User: The target is the bacterial thiamine biosynthesis protein ThiS.

Target sequence: MKVVVNDETVEIDDQMTVAGLLESLGFPEKGIAVAVRGERSDGKYDDWSVIPRSQWNIALNDGAKVEVVTAVQGG

Starting minibinder: SEEEEKQEKLVEKYPDVMEEYDRAAEEVMKDFSPEQIKEAKKIERSFRKQFLEEFVEFVEESEKEGLEFAKYYIQLMKLLIDRAVRKSQ

Computed backbone of the complex, before any changes:
């Protein structure tokens, strides 16, 4: 499936979680914030939801948009 | 719950941190339209959960380090809100 991370389309496994995505892209476990919005069947997008680190085991959906911010240089 | 109680105690102990958090949220929204403010408030409410979890975790390691990381995460909130609202065209 495909998701958009910081305006870049990334192809991922169908069952990938937020945690798995961040690890595969090389983001640190601490010092980051993640927001996700899913694509609806009508082509509109859900509201942004910030995913707490305790909920990073939530699976991503096809067409999701993901924003990742970090204070680590080059983040 | 135990997590919620820890968060409540931490907020009571460091009210200046939450004042800084709230002020930063207002600052990032000051030039937003009413529609952007509505969306930004939803994001901020969601971010607050992560902020409080991280604040507790950092302070448990070291009070000084926890307070420094809390200020850092407040800047992450501002950055995330600004970027996410801009992409909600």
């Amino acid at each position: 499936m495909k998701v958009v991370v910081n305006d870049e389309t990334v192809e991922i496994d169908d069952q990938m979680t937020v945690a798995g995505l961040l690890e595969s892209l090389g983001f640190p476990e601490k010092g980051i914030a993640v927001a996700v919005r899913g694509e609806r069947s009508d082509g509109k997008y859900d509201d942004w939801s910030v995913i707490p680190r305790s909920q990073w085991n939530i699976a991503l959906n096809d067409g999701a948009k993901v924003e990742v911010v970090t204070a680590v240089q080059g983040g | 719950s135990e997590e919620e109680e820890k968060q409540e105690k931490l907020v009571e102990k460091y009210p200046d941190v939450m004042e800084e958090y709230d002020r930063a949220a207002e600052e990032v929204m000051k030039d937003f339209s009413p529609e952007q403010i509505k969306e930004a408030k939803k994001i901020e409410r969601s971010f607050r959960k992560q902020f409080l979890e991280e604040f507790v975790e950092f302070v448990e390691e070291s009070e000084k380090e926890g307070l420094e990381f809390a200020k850092y995460y407040i800047q992450l909130m501002k950055l995330l809100i600004d970027r996410a609202v801009r992409k909600s065209q």

Reply: Every structure and binding outcome discussed here is a computational prediction, not a measurement.

User: Does F47Y make the binder stick better to the target?

Reply: No, predicted binding is worse. F47, on binder helix 3, rests against target A33 and V50, and with tyrosine the binder cannot be placed reliably. The added hydroxyl may be awkward on that nonpolar patch, at least in this design. The start remains the running best.

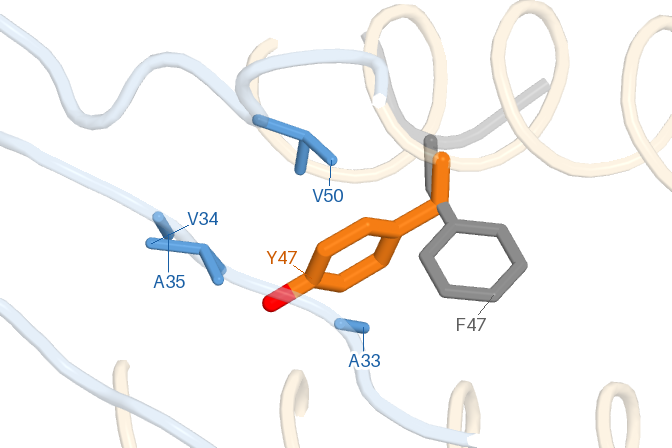
F47Y overlaid on the earlier pose, with the old side chain gray, the new one orange and target A33, V34, A35 and V50 blue. Each close-up shows one of several predicted models, with close polar atoms joined by dashes; the text counts only contacts that most of the models share.

User: Do L79N and L80Y together improve recognition of the target?

Reply: No, predicted recognition is far worse, and both are dropped. These helix 4 leucines cover target V69, with L80 also reaching A35 and V50. The candidate has no dependable binding geometry. A polar asparagine and a bulky tyrosine plausibly suit this greasy surface poorly, though their effects cannot be separated.

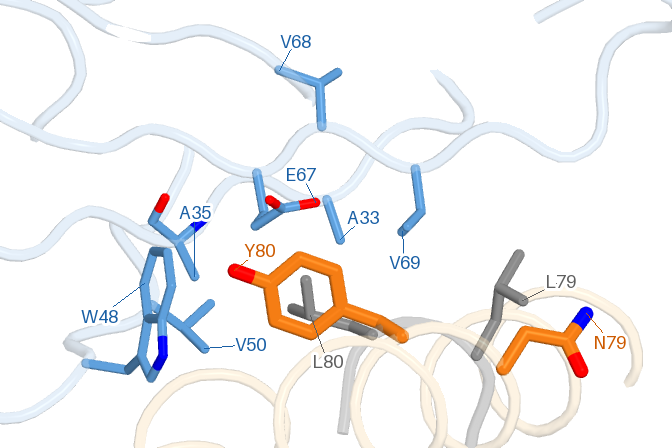
L79N and L80Y overlaid on the earlier pose, near target A35, V50 and V69.

User: What happens to affinity with K49L and E54K?

Reply: Predicted affinity falls, so the start stays. On helix 3, K49 has no lasting target contact, while E54 forms a salt bridge with target R53. The new arrangement is uncertain, but a lysine at 54 could be repelled by that arginine.

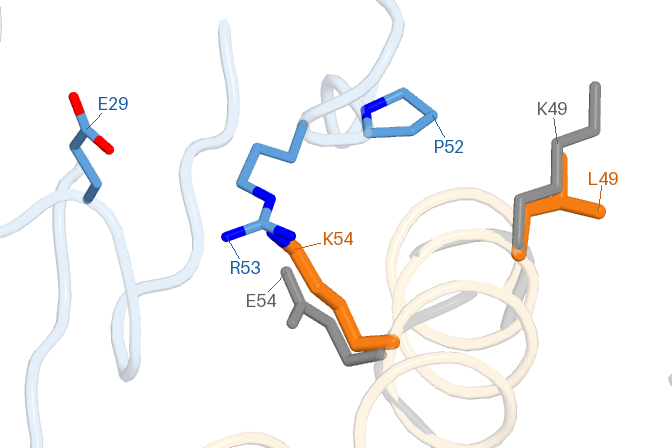
K49L and E54K overlaid on the earlier pose, with target E29, P52 and R53.

User: Would S88K make a stronger or a weaker candidate?

Reply: Weaker, the prediction suggests, and it is not kept. S88, at the end of helix 4, hydrogen-bonds to target R37 and W48. No reliable complex emerges with lysine, whose length and positive charge may fit badly beside R37.

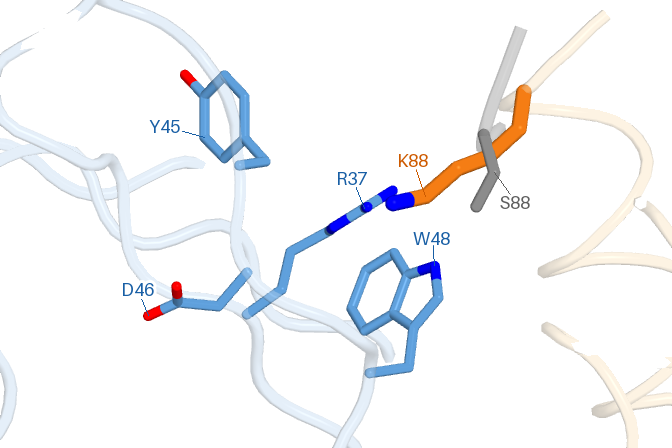
S88K overlaid on the earlier pose, near target R37 and W48.

User: Is the candidate with E57L and L80P stronger or weaker than the running best?

Reply: Weaker, as modelled, so neither edit stays. E57 on helix 3 has no consistent partner, but L80 lies against target A35, V50 and V69. The candidate's placement is unclear. Proline offers less nonpolar surface and lacks the backbone NH a helix needs, so it may distort helix 4.

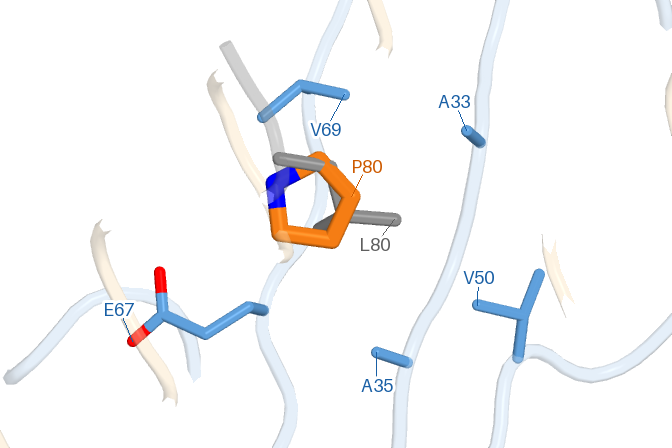
L80P overlaid on the earlier pose, near target A35, V50 and V69.

User: Does Q50V help the binder stick?

Reply: Yes, it improves predicted binding. Binder Q50, on helix 3, leans on target P52. Valine keeps that contact and adds the target's own V50, probably because a compact nonpolar side chain matches this hydrophobic stretch of loop. Binder E39 also gains a salt bridge to target R37. Q50V enters the running best.

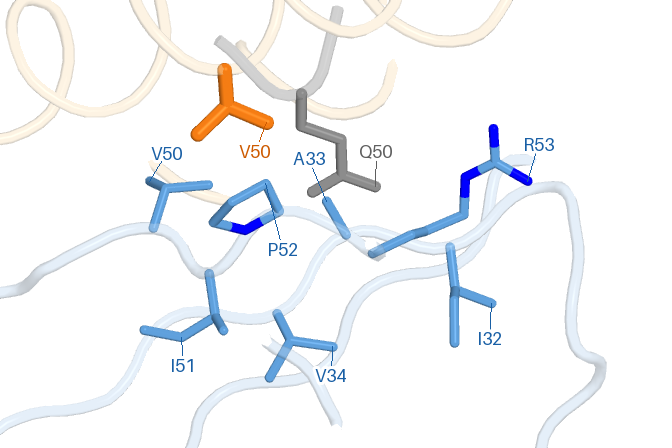
Q50V beside target V50, I51 and P52.

User: Do E53K and L79E confer better recognition?

Reply: No, computed recognition is about the same, and the pair is set aside. On helix 3, E53 only grazes target P52 and S54, whereas lysine settles against P52. Glutamate at 79 still meets target V69, presumably through its methylene groups. Binder E54 loses its salt bridge to target R53, with no evident net cost.

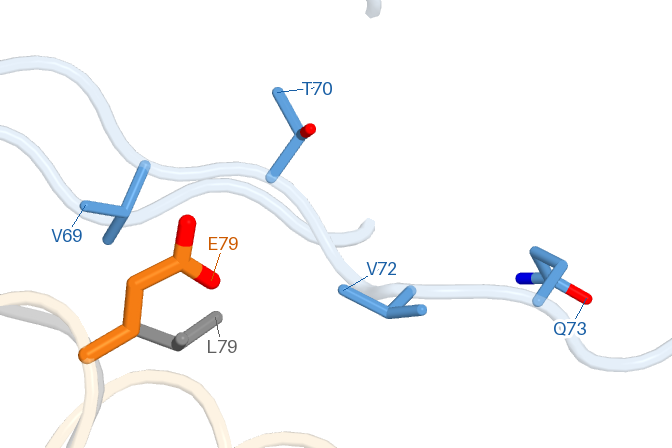
L79E beside target V69 and T70.

User: How does affinity respond to V50L and K87N in the binder?

Reply: It is predicted to fall, so both are dropped. Leucine touches target V50 and P52 as valine does. On helix 4, however, K87's salt bridges to target D7 and E67 give way to an asparagine hydrogen bond with E67. Binder E54 and R83 lose hydrogen bonds to the target backbone, although F58 gains contact with target K30. The lost charge pairing is a plausible cause, but neither edit is isolated.

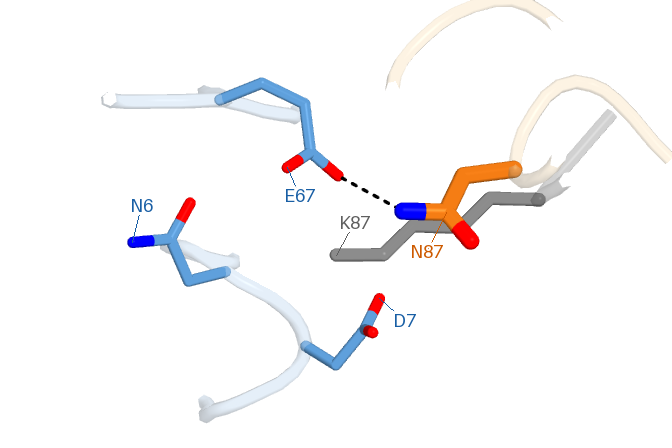
K87N beside target N6, D7 and E67.

User: Would F47Y with E53K be a stronger or a weaker candidate?

Reply: Neither; it is modelled as equivalent and is not adopted. Y47 lies on target V50 just as phenylalanine does, K53 merely brushes target S54, and binder E54's salt bridge to target R53 disappears. F47Y alone hurts the starting design, so its cost seems to depend on the surrounding sequence.

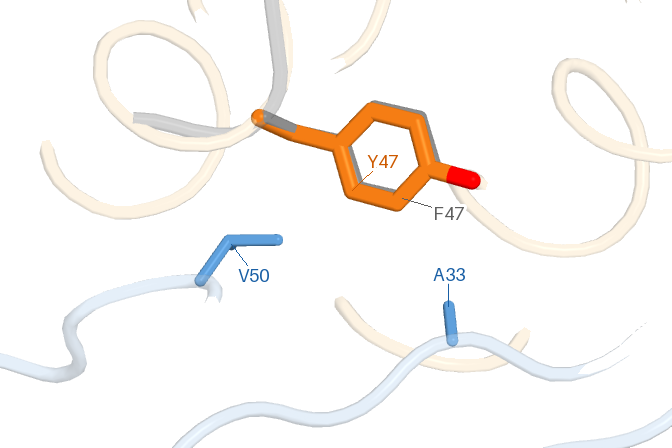
F47Y beside target A33 and V50.

User: Is a binder with K42R and L80Y stronger or weaker than the running best?

Reply: Far weaker, by prediction, and it is discarded. K42 on helix 3 pairs with target D47, and L80 sits on target A35 and V69. The candidate yields no trustworthy complex. Arginine preserves the charge, and both candidates containing L80Y fare very badly, so crowding by tyrosine is the likelier explanation.

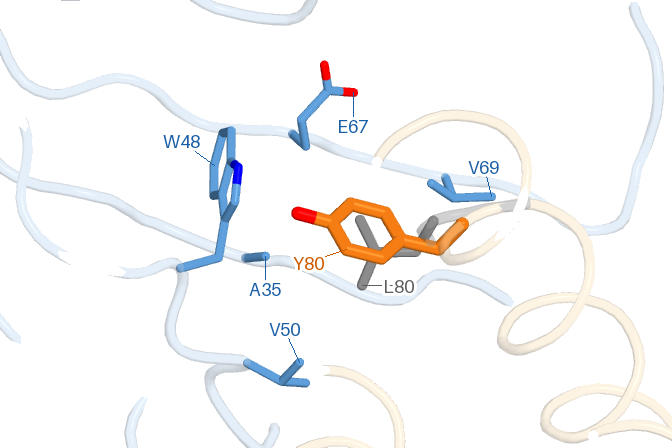
L80Y among target A35, W48, V50 and V69.

User: Do E57D and Y72N make the binder hold on better?

Reply: No, predicted binding stays roughly level, and the running best is unchanged. In that design, E57 forms a salt bridge with target R53, and Y72 on helix 4 touches target A71. Neither shorter replacement keeps a steady contact, and binder E54 also loses its bridge to R53. These interactions appear dispensable here.

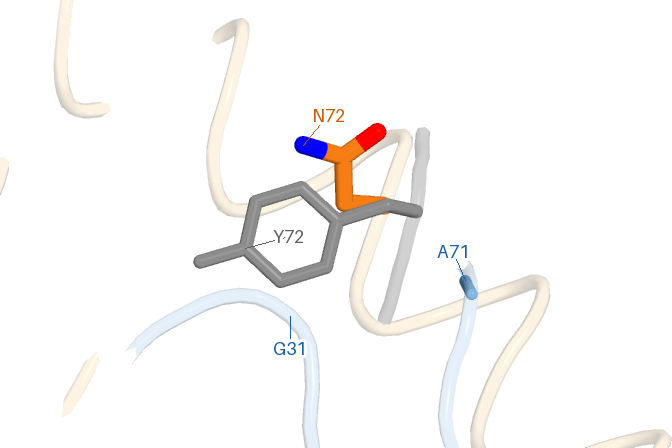
Y72N beside target G31 and A71.

User: Does V50N in the binder improve recognition?

Reply: No, modelled recognition worsens, so valine stays. Asparagine still reaches target V50 and P52, while binder E39 loses its salt bridge to target R37. Touching the same residues is apparently not enough: a polar amide probably gains less than valine from being buried against them.

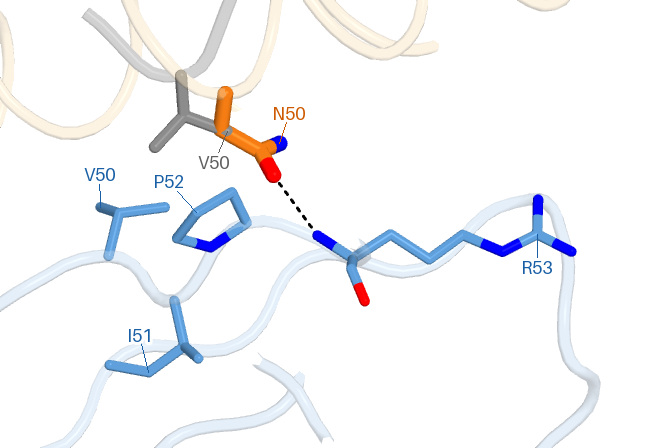
Binder V50N beside target V50, I51 and P52.

User: What does S46K do to affinity?

Reply: Expected affinity drops, and serine is retained. S46 on helix 3 nestles against target V50 and hydrogen-bonds to its backbone. Lysine still touches V50 but bonds to the backbone of target W48 instead. Binder E39 and E54 lose their salt bridges too, suggesting that the long side chain shifts how the helix sits.

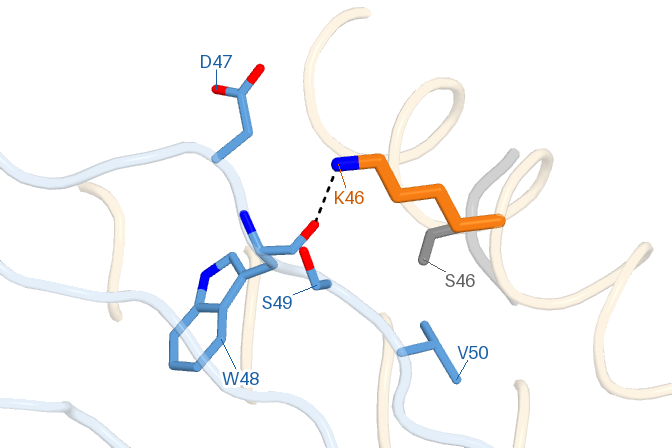
S46K beside target W48, S49 and V50.

User: Would Y72E with L79I give a stronger or a weaker candidate?

Reply: Stronger, according to the prediction. Y72 touches target A71, whereas glutamate lies against both G31 and A71. Isoleucine at 79 keeps leucine's contact with target V69, and binder E39 loses its bridge to target R37. A closer fit against the loops or the strand could explain the gain, but neither edit can be credited alone. Both join the running best.

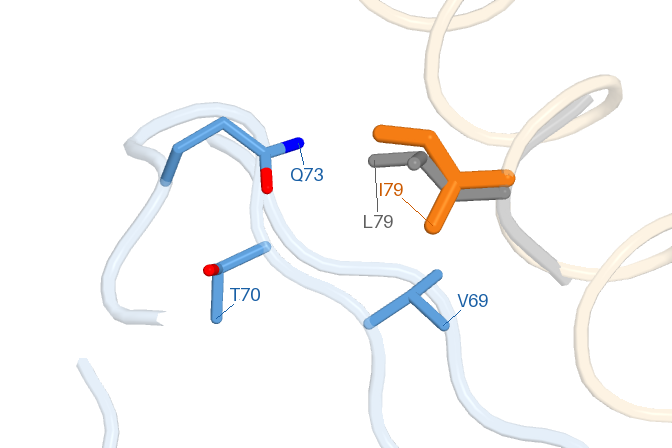
L79I beside target V69, T70 and Q73.

User: Is the candidate with L76V and R83M stronger or weaker than the running best?

Reply: Weaker, as computed, so it is left behind. L76 on helix 4 spans target G31 to A33 and V69 to A71, and the smaller valine retains only A33, V69 and A71. R83, on the same helix, forms a salt bridge with target E67 and a hydrogen bond to the V68 backbone. Methionine can make neither and simply rests on target W48 and E67. New contacts from binder Y73 to target I32 and binder I79 to target A71 seemingly fail to compensate.

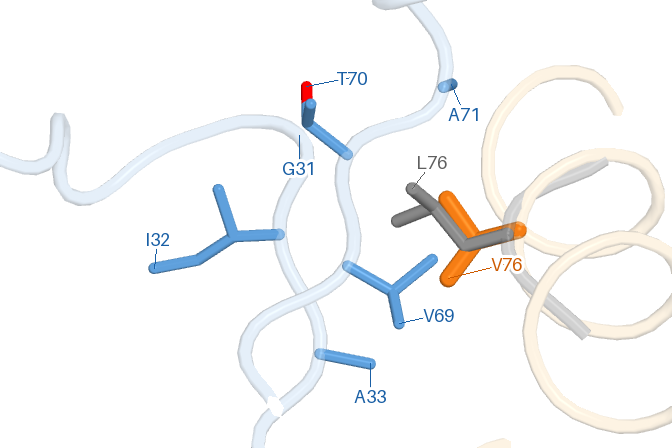
L76V among target G31, I32, A33, V69, T70 and A71.

User: Do E54L and R83F make the binder stick better?

Reply: No, predicted binding is much worse, and neither is kept. E54 lies along target R53 and hydrogen-bonds to its backbone, while leucine hardly reaches it. F83 touches target E67 but gives up arginine's salt bridge and backbone bond. Contacts from binder E72 to target G31 and binder K87 to target D7 also go. Stripping polar anchors from both helices probably loosens the interface.

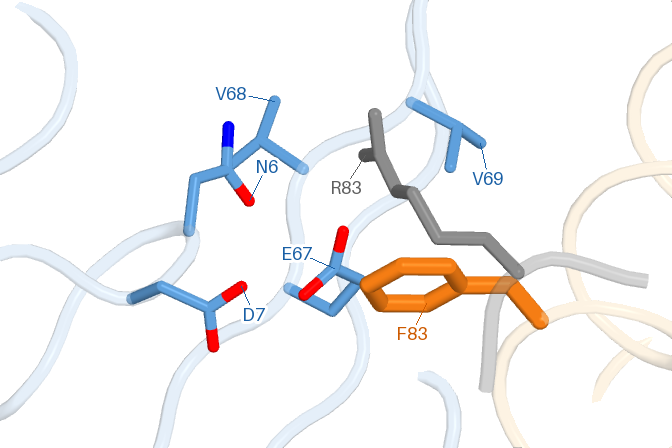
R83F beside target E67, V68 and V69.

User: Is recognition improved by S46I and Y73E?

Reply: No, it is predicted to worsen, and the running best stands. Isoleucine stays against target V50 but has no hydroxyl to bond with its backbone. On helix 4, position 73 trades contact with target A33 for a salt bridge to R53. Binder S88 gains a hydrogen bond to target R37, while binder K42 and E72 lose packing against target D47 and A71, respectively. As with S46K, the missing bond to V50 may matter.

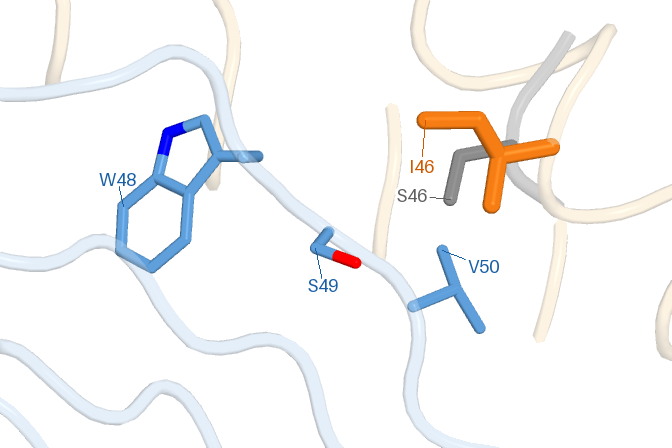
S46I beside target W48, S49 and V50.

User: What happens to affinity when I43V and E53N are introduced?

Reply: Computed affinity falls, so both are dropped. Valine at 43, on helix 3, still meets target W48, though with a smaller side chain. E53 hydrogen-bonds to target S54 in the running best, and the shorter asparagine only skims it. Binder R83 gains contact with target V69. Either shortening could account for the decline.

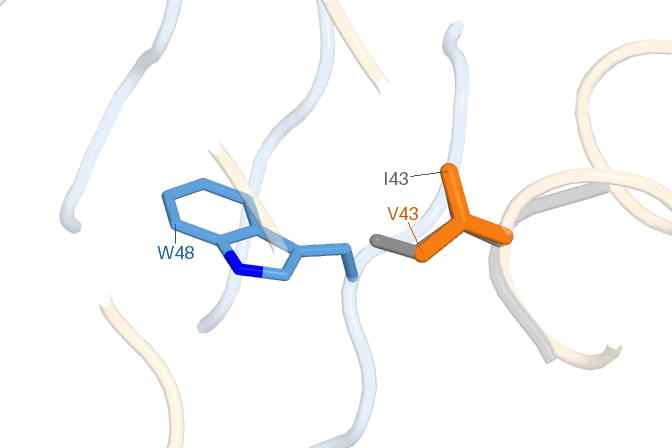
I43V beside target W48.

User: Would Y73Q with A84I be a stronger or a weaker candidate?

Reply: Stronger, it seems from the prediction, and both edits are carried forward. Q73 exchanges tyrosine's contact with target A33 for a hydrogen bond to the I32 backbone. Further along helix 4, I84 keeps alanine's contact with target W48 and extends to E67. Binder R83 picks up target V69, while binder I43 leaves W48. The new bond and the fuller packing may both help, but their shares are unknown.

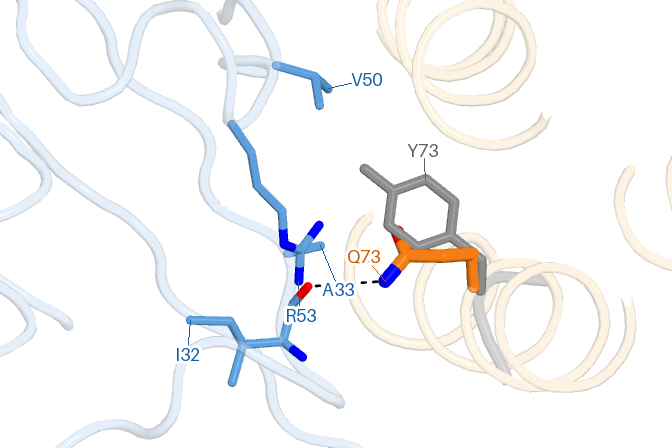
Y73Q beside target I32, A33, V50 and R53.

User: Which design is best overall?

Reply: The one carrying Q50V, Y72E, Y73Q, L79I and A84I. It is predicted to bind far better than the start, with a confidently modelled interface.

Its sequence: SEEEEKQEKLVEKYPDVMEEYDRAAEEVMKDFSPEQIKEAKKIERSFRKVFLEEFVEFVEESEKEGLEFAKEQIQLMKILIDRIVRKSQ

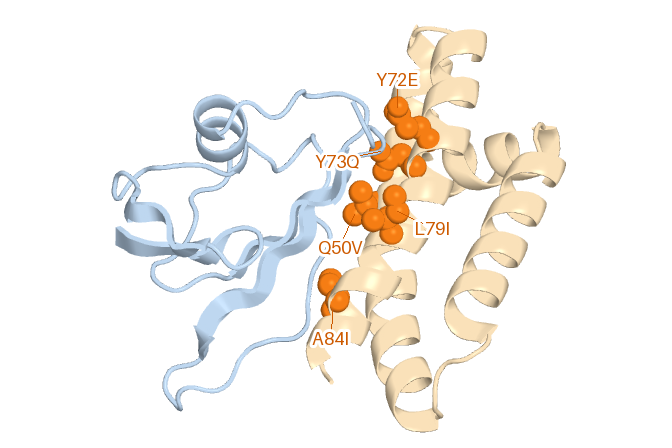
The final complex, with the target pale blue, the binder pale orange and side chains that differ from the start as orange spheres.

User: What does this target want from a binder?

Reply: The predictions favor a nonpolar center bordered by polar anchors, all on helices 3 and 4. Binder L76, I79 and L80 cover the target strands around V69, I84 meets target W48, and binder F47 and V50 sit on the loop around target V50. Valine does better at binder position 50 than either glutamine or asparagine.

Around that center, they favor side chains that hydrogen-bond to the target backbone: a small serine at 46 to V50, E54 to R53, E72 to G31, Q73 to I32 and R83 to V68. Positive binder residues face acidic target ones, with K42 at D47, R83 at E67, and K87 at D7 and E67. Binder E53 and E54 engage target S54 and R53, though lysine at 53 and loss of the E54 salt bridge are tolerated in some candidates.

The predictions disfavor lysine at 46 or 88. With less certainty, since these edits come in pairs, they also argue against tyrosine or proline at 80, a smaller residue at 76, nonpolar replacements at 46, 54 or 83, and removing the charge at 87.